Student: A glutamine in a loop of this archaeal AsnC/Lrp ligand-binding domain protein sits right between the heavy and light chains of an antibody Fv. The target is: MPAAIVLVSCDVGKEDSVADELCSMQGVENVAIVYGAYDLVVKLSAETLEGLEGLIIRKLRMLPGIRTTVTLMVSRECPVR

The starting Fv is: VH: QVQLQQPGAELVKPGTSMKLSCKASGYTETYAQMHWVKQRPGQGLEWIGMIYTNTGRTKYNENFKSKATLTVDKSSSTAYMQFSSLTSEDSAVYYCVRRERDSYNPFTWNFYWGQGTTLTVSS VL: DIVLTQSPASLAVSLGQRATISCRASESLEVGGGDDLHWYQQKPGQPPKLLIFRATKLESGIPVRFSGSGSRTDFTLTINPVEADDVATYYCHQDYDTPWTFGSGTKLEIK

Folding the sequences together gives this model.
Amino acid sequence: MPAAIVLVSCDVGKEDSVADELCSMQGVENVAIVYGAYDLVVKLSAETLEGLEGLIIRKLRMLPGIRTTVTLMVSRECPVR
Amino acid sequence: QVQLQQPGAELVKPGTSMKLSCKASGYTETYAQMHWVKQRPGQGLEWIGMIYTNTGRTKYNENFKSKATLTVDKSSSTAYMQFSSLTSEDSAVYYCVRRERDSYNPFTWNFYWGQGTTLTVSS
Amino acid sequence: DIVLTQSPASLAVSLGQRATISCRASESLEVGGGDDLHWYQQKPGQPPKLLIFRATKLESGIPVRFSGSGSRTDFTLTINPVEADDVATYYCHQDYDTPWTFGSGTKLEIK
């Protein structure tokens, strides 16, 4: 399955509302609230590459409270379990 | 298995306020949405709003913002919809609908419907 | 708000025949390579019962004579063959965005 890791910076005080939206979004596998340069780390997957791009552009990036995103497309994964 | 328990019927007078309950059980997912849907006799389905069960944040249909207030009591796993100032137009069946993510497929969301509460507003 | 236009409003079909119900969305419901369009059956005095989710996927416990097709804005529920137990009202539903919206319903009757 095509997948991406998206690093999210939120407007001040918007981290929890953005996390609620992301945890309720189709294709979101995991949401971590983090410390550091970004506020959230999100793993997404989709059935097709076009679907993954649409999920990021039309759904994720359109959430109110997001300031910036950095998208890291997954090349391959190594299951650890 | 997830079950939603709603009272079967409520009879109230116009101008009063009323709180409908929806108790959830049998779920393992702690992060979910509780949605509320109105259906007048012989008519279609109308979304009222939703509440995130973990945080209590809400979203409302514009048509219901002044009519309904959604809350959740996490300790009892019960969601509530409170009406302000009931009228005969509020007479309907009200469903709660739990939306939660499938454990295995991130594109599959499960919908669990309560049996509905028949609210009758009559003088 | 996303408008779902469902047709026909009522449909009478002989036992063993094919029933086709249409739902058209005012904008694309595509998310991640599938579509956030669902089909429900409702009998009097009961809540809606999910038949098809994500436009094409059969809900567990639902007979294979129910199927969904279509994508983006145009969707179809097919019942083939129609049985007596299928007398009900059918709704399409989108959870692509809030507010959730539903089609106006299709009443299926047996001739």

How do they meet?

Tutor: Numbering sequentially along each chain, that glutamine is target Q26, met by CDR-H3 and CDR-L1. Heavy-chain CDR-H1 and CDR-H2 face the preceding helix, with its acidic D20 and E21, while the light chain reaches target E47 and K59. All structures and binding changes here are computed by a model, not measured. Each variant is compared with the parent sequence, the best design so far.

Student: What does heavy-chain Y31→F + Y52→Q do?

Tutor: The modelled interaction gets weaker. Y31 hydrogen-bonds to target D20 and touches C23, whereas phenylalanine, lacking the hydroxyl, keeps no lasting contact. Q52 trades the tyrosine's contacts with target D20 and E21 for a hydrogen bond to S24. Either change could be responsible.

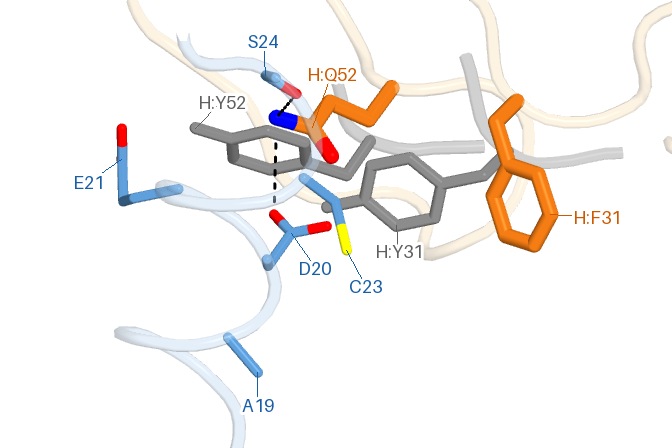
Heavy-chain Y31→F + Y52→Q near target D20, E21, C23 and S24, with old side chains gray, new ones orange and target residues blue. Throughout, dashed lines are the polar contacts of just the one model drawn; the description keeps to bonds found in a majority of the models.

Student: And light-chain D95→Y, in CDR-L3?

Tutor: It underperforms in silico. Both residues only graze target Q26, but heavy-chain R99 and W109 lose hydrogen bonds to target S24 and Q26. The bulky ring may disturb its neighbors.

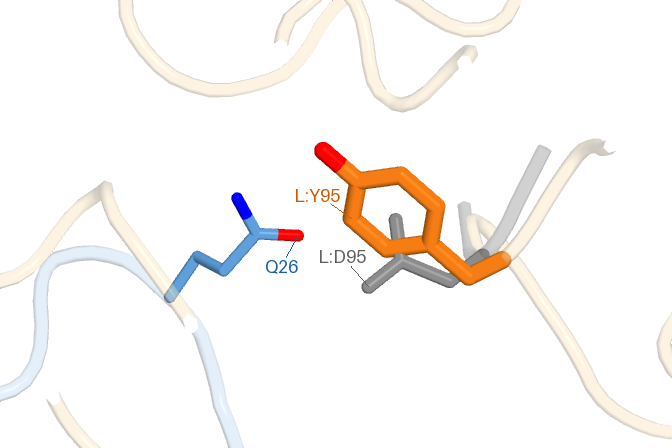
Light-chain D95→Y beside target Q26.

Student: What about light-chain Y96→L?

Tutor: Predicted affinity is about the same. Y96 rests against target K59 and bonds to it through its own backbone. Leucine hardly reaches K59, though heavy-chain F107 gains contact with target L55.

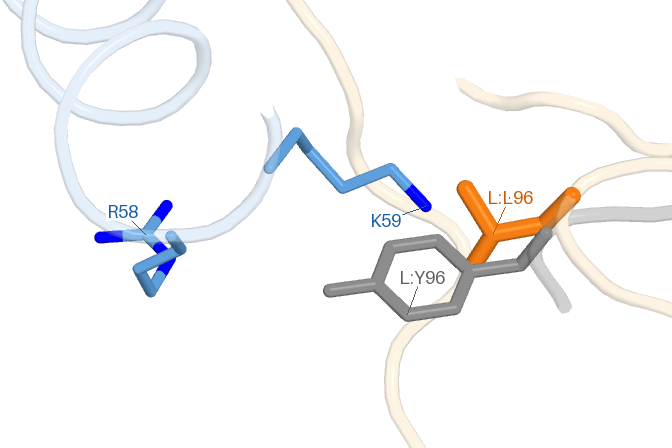
Light-chain Y96→L near target R58 and K59.

Student: Heavy-chain Y52→H + light-chain V31→I?

Tutor: The calculation has no real preference. H52 stays against target D20 but loses the hydrogen bond to E21, while the larger I31 extends from target Q26 to L55 and K59. Loss and gain may cancel.

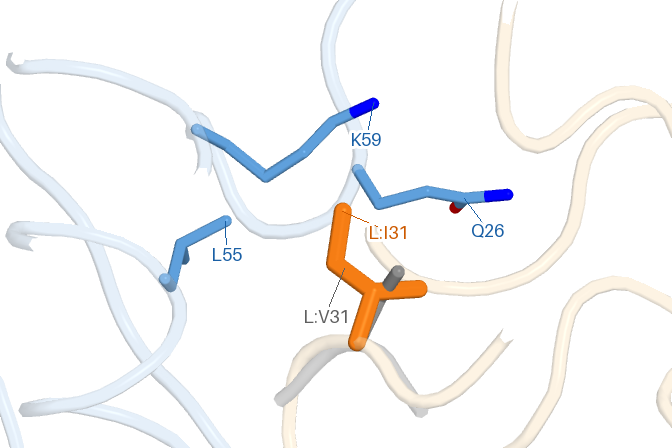
Light-chain V31→I with target Q26, L55 and K59.

Student: How does heavy-chain R99→N + R101→N fare?

Tutor: Predicted affinity decreases sharply. These CDR-H3 arginines hydrogen-bond to the target backbone at S24 and V28, respectively. Neither asparagine holds a contact, probably because it is too short.

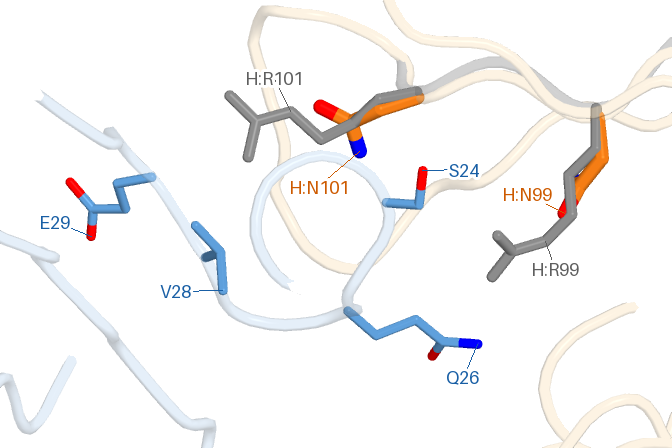
Heavy-chain R99→N + R101→N near target S24, Q26, V28 and E29.

Student: And heavy-chain R57→N + light-chain R54→N?

Tutor: The pair is strongly disfavored by the calculation. R57 lies along target D16 and S17 and forms a salt bridge with D20; asparagine offers only a hydrogen bond to D20. Light-chain position 54 is marginal before and after. I suspect the lost charge beside the acidic helix, but the changes are not separated.

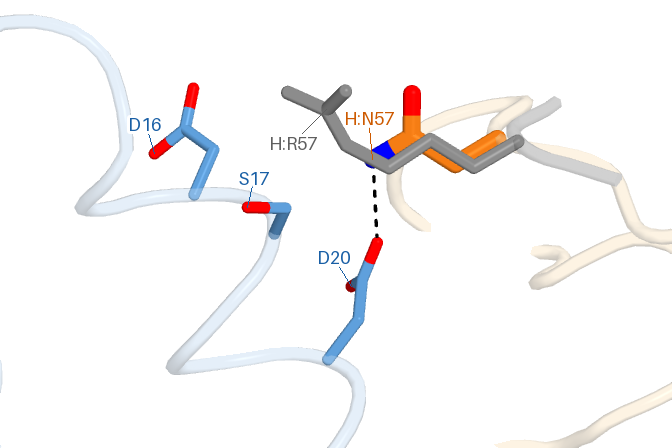
Heavy-chain R57→N beside target D16, S17 and D20.

Student: What happens with light-chain G33→T + D95→Y?

Tutor: It underperforms badly in silico, and the model cannot place the antibody reliably. G33, in CDR-L1, skims target E47, T48 and G51. Since D95→Y alone still gives a defined complex, threonine may add crowding or strain the loop.

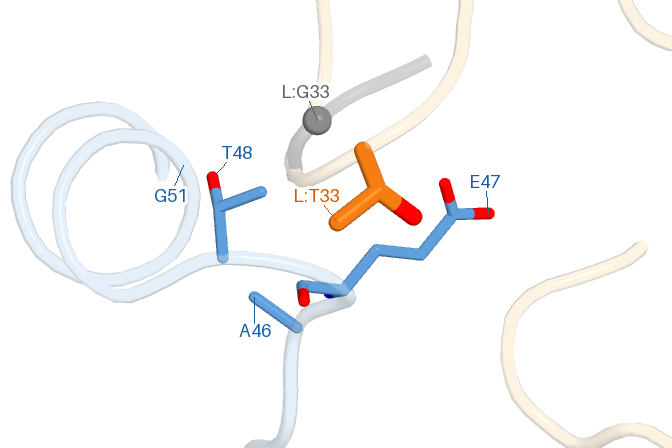
Light-chain G33→T, overlaid on the parent's pose, near target A46, E47, T48 and G51.

Student: What about heavy-chain P106→N?

Tutor: Predicted affinity decreases. Asparagine keeps proline's backbone hydrogen bond with target G27 and even reaches E29. Heavy-chain W109 loses its bond to target Q26, while light-chain R54 gains one. The contacts do not clearly explain the drop.

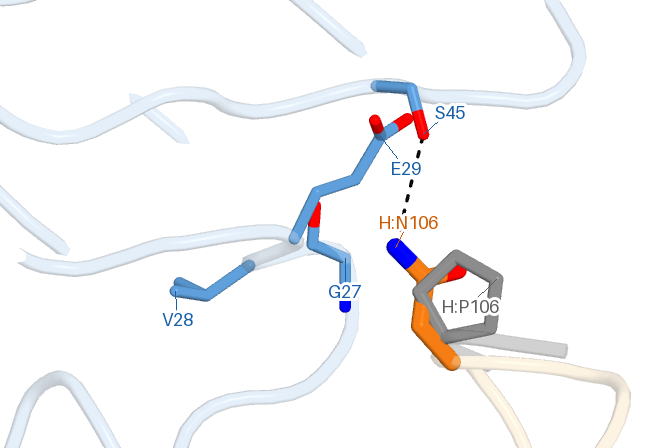
Heavy-chain P106→N near target G27, V28, E29 and S45.

Student: Heavy-chain T55→Y + light-chain G33→K?

Tutor: The modelled interaction gets much weaker, with no trustworthy arrangement to inspect. T55 nestles against target D20 and hydrogen-bonds to it, and G33 lies close to the target surface. Either larger side chain might fail to fit.

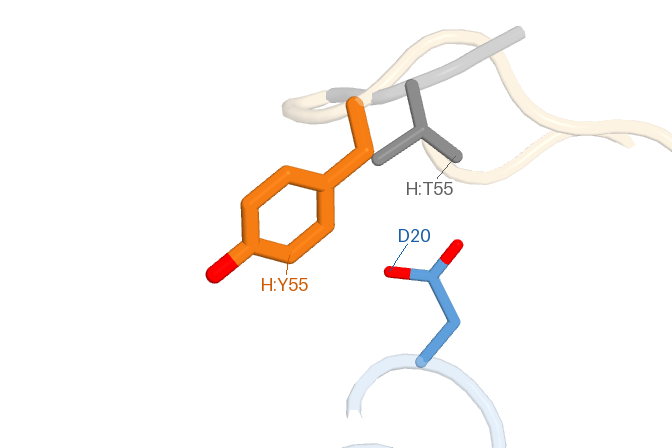
Heavy-chain T55→Y beside target D20.

Student: And heavy-chain R99→L by itself?

Tutor: The calculation strongly disfavors it. Leucine cannot donate arginine's hydrogen bond to the target S24 backbone, and heavy-chain W109 loses its bond to Q26. Together with the asparagine variant, this suggests a need for a long hydrogen-bond donor.

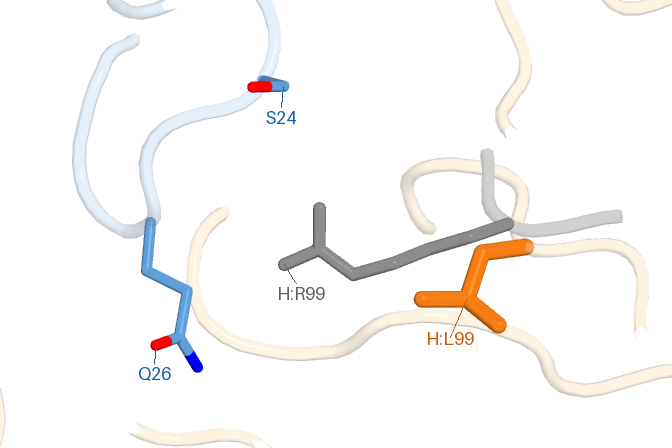
Heavy-chain R99→L near target S24 and Q26.

Student: How about heavy-chain Q33→H + F107→T?

Tutor: It performs on a par with the parent sequence in silico. H33 leans on target S24 where glutamine hydrogen-bonds. F107 covers target M1, Q26, G27, S45 and A46, whereas threonine touches G27 and bonds to Q26 through its backbone. That broad aromatic coverage seems replaceable.

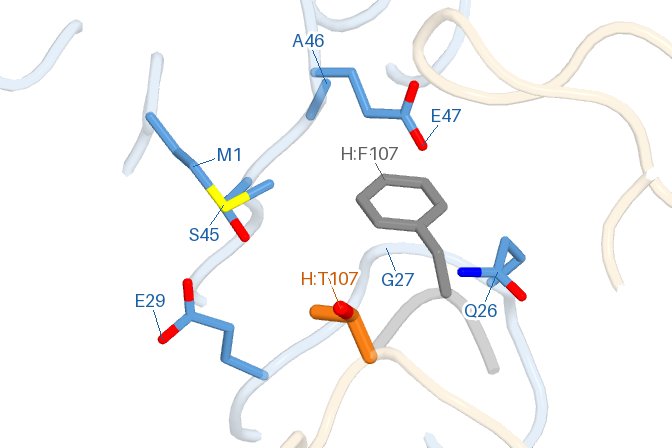
Heavy-chain F107→T among target M1, Q26, G27, S45 and A46.

Student: What does heavy-chain W109→F do?

Tutor: The modelled interaction gets stronger, so this becomes the parent sequence. Phenylalanine gives up tryptophan's hydrogen bond to target Q26 but lies against M25 as well as S24 and Q26. The smaller ring probably fits more snugly, and losing that bond is unlikely to explain the earlier setbacks by itself.

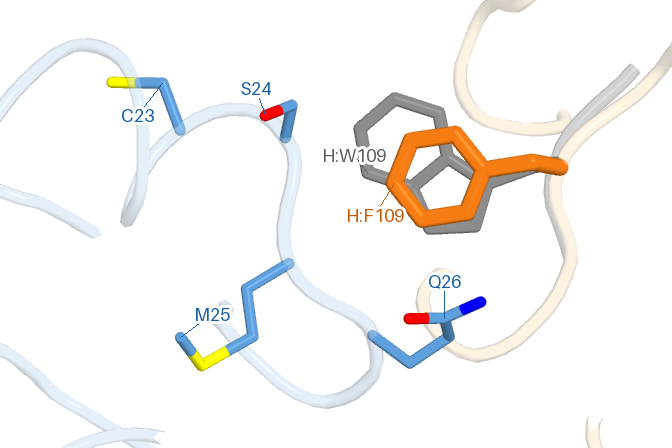
Heavy-chain W109→F against target C23, S24, M25 and Q26.

Student: And heavy-chain R101→S + light-chain G32→R?

Tutor: Predicted affinity decreases steeply, and the placement becomes uncertain. In the current parent sequence, R101 hydrogen-bonds to the target backbone at C23 and M25, and G32 pairs backbone to backbone with target E47. Serine may be too short, or arginine too bulky.

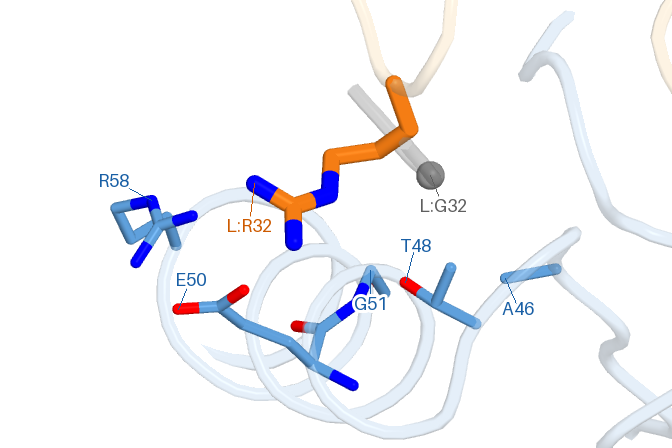
Light-chain G32→R near target A46, T48, E50, G51 and R58.

Student: Heavy-chain Y52→W + F109→H?

Tutor: The modelled interaction is essentially unchanged. W52 lies over target D20 and E21, replacing the hydrogen bond to E21 with bonds to S24 and the D20 backbone. H109 bonds to the target S24 backbone but loses M25. The parent sequence keeps Y52 and F109.

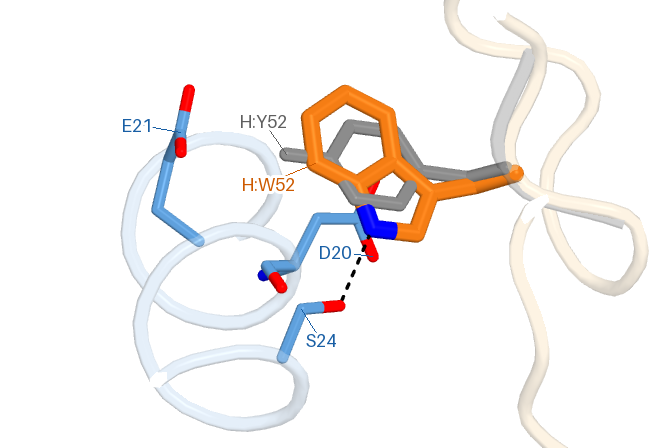
Heavy-chain Y52→W beside target D20, E21 and S24.

Student: What about heavy-chain Y52→K?

Tutor: It underperforms by a wide margin in silico, even though lysine forms salt bridges with target D20 and E21. Heavy-chain Q33 loses its hydrogen bond to target S24. Variants with histidine or tryptophan here hold level, and those with glutamine or lysine do not, so a ring may matter more than charge.

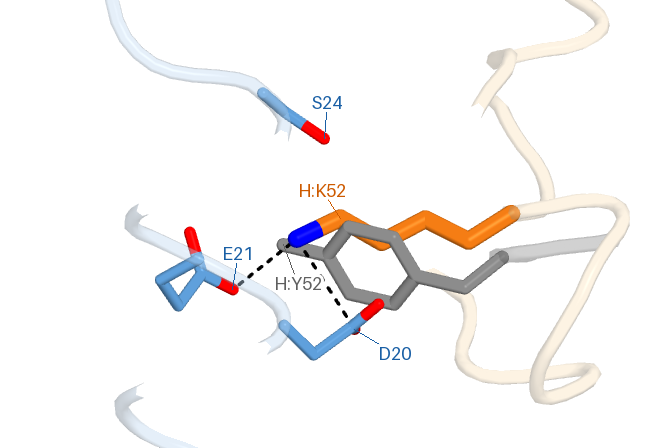
Heavy-chain Y52→K beside target D20, E21 and S24.

Student: And heavy-chain Q33→E + N54→R?

Tutor: The pair is favored by the calculation and is carried forward. N54 has no lasting contact, but arginine forms salt bridges with target D16 and D20 and bonds to the D16 backbone. E33 loses its hydrogen bond to target S24. Reaching further along the acidic helix plausibly helps, though neither change appears alone.

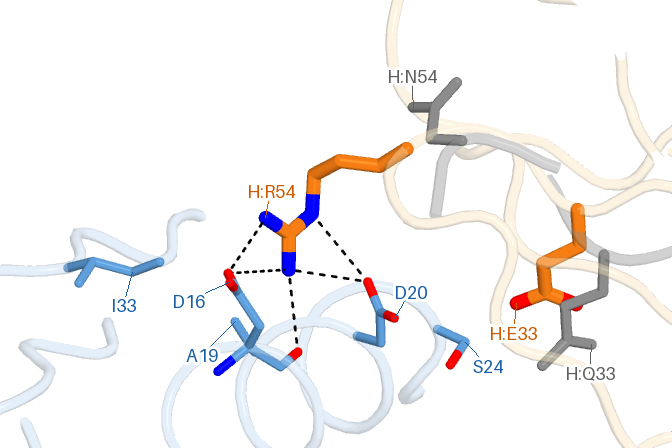
Heavy-chain Q33→E + N54→R near target D16, D20 and S24.

Student: What happens with heavy-chain P106→G?

Tutor: Predicted affinity hardly moves, so proline stays. In this parent sequence it touches target E29, while glycine just brushes V28, and neighboring contacts with Q26 and V28 fall away. Since flexible glycine is tolerated, rigidity alone is unlikely to explain the asparagine result.

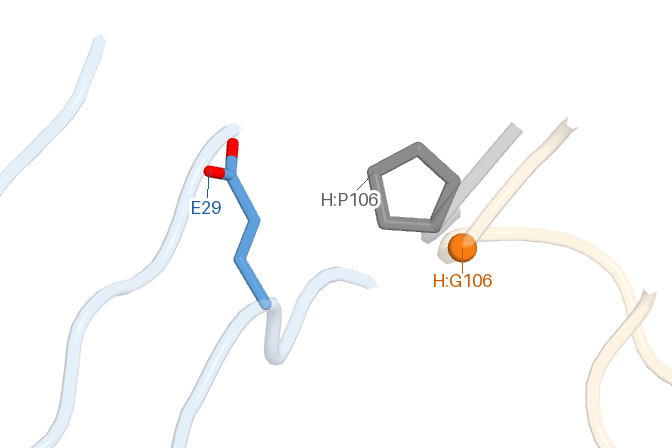
Heavy-chain P106→G beside target E29.

Student: And heavy-chain F107→M + light-chain Y96→T?

Tutor: It outperforms the parent sequence in silico, and both changes are kept. Methionine retains target Q26 and A46 but gives up M1, G27 and E47, while heavy-chain P106 settles against G27. T96 preserves the backbone hydrogen bond to target K59, and light-chain E30 loses its salt bridge with target R58. The contacts do not readily explain the gain or say which change provides it.

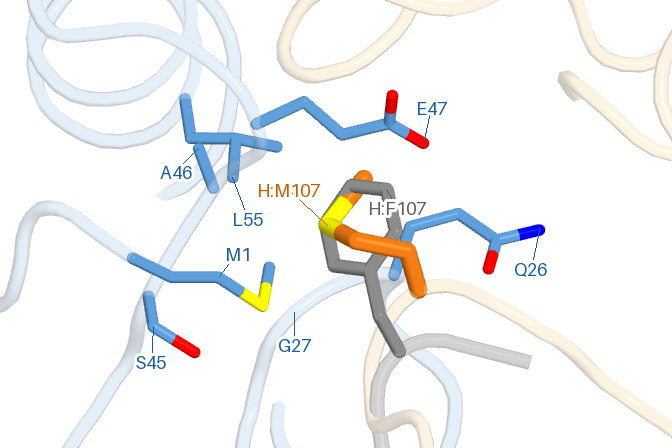
Heavy-chain F107→M among target M1, Q26, G27, A46 and E47.

Student: Which design is best overall?

Tutor: That one, with heavy-chain Q33→E + N54→R + F107→M + W109→F and light-chain Y96→T. Its modelled interaction is much stronger than at the start, and its interface is confidently predicted. The sequence is: VH: QVQLQQPGAELVKPGTSMKLSCKASGYTETYAEMHWVKQRPGQGLEWIGMIYTRTGRTKYNENFKSKATLTVDKSSSTAYMQFSSLTSEDSAVYYCVRRERDSYNPMTFNFYWGQGTTLTVSS VL: DIVLTQSPASLAVSLGQRATISCRASESLEVGGGDDLHWYQQKPGQPPKLLIFRATKLESGIPVRFSGSGSRTDFTLTINPVEADDVATYYCHQDTDTPWTFGSGTKLEIK

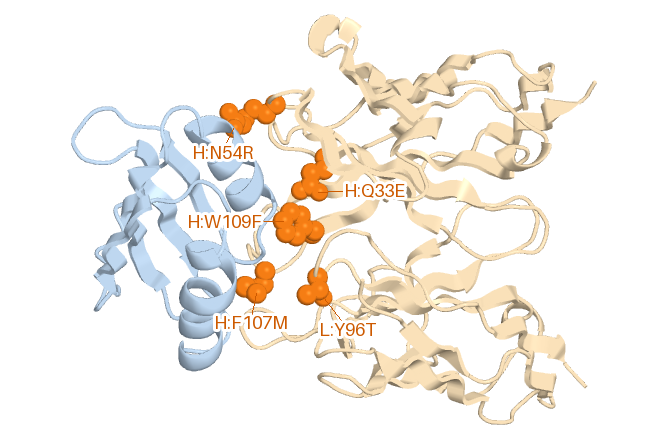
The whole final complex, with the target pale blue, the binder pale orange and side chains that differ from the start as orange spheres.

Student: So what does this target want from a binder?

Tutor: At the acidic helix, the predictions favor heavy-chain R54 and R57 reaching target D16 and D20, with a small polar T55 and an aromatic ring at 52. Along the target backbone from C23 to V28, they favor long hydrogen-bond donors, heavy-chain R99 and R101. Around target Q26, they favor fitted hydrophobic side chains, heavy-chain F109 and M107, with light-chain D36 supplying a hydrogen bond. Beside target E47, they favor keeping light-chain G32 and G33, although the evidence comes only from paired changes. Heavy-chain 107 and light-chain 96 appear tolerant.

The calculation argues against shortening those arginines, adding bulk at the glycines, or introducing tyrosine at light-chain 95, asparagine at heavy-chain 106 or lysine at heavy-chain 52. Even on an acidic surface, a new salt bridge does not guarantee higher predicted affinity.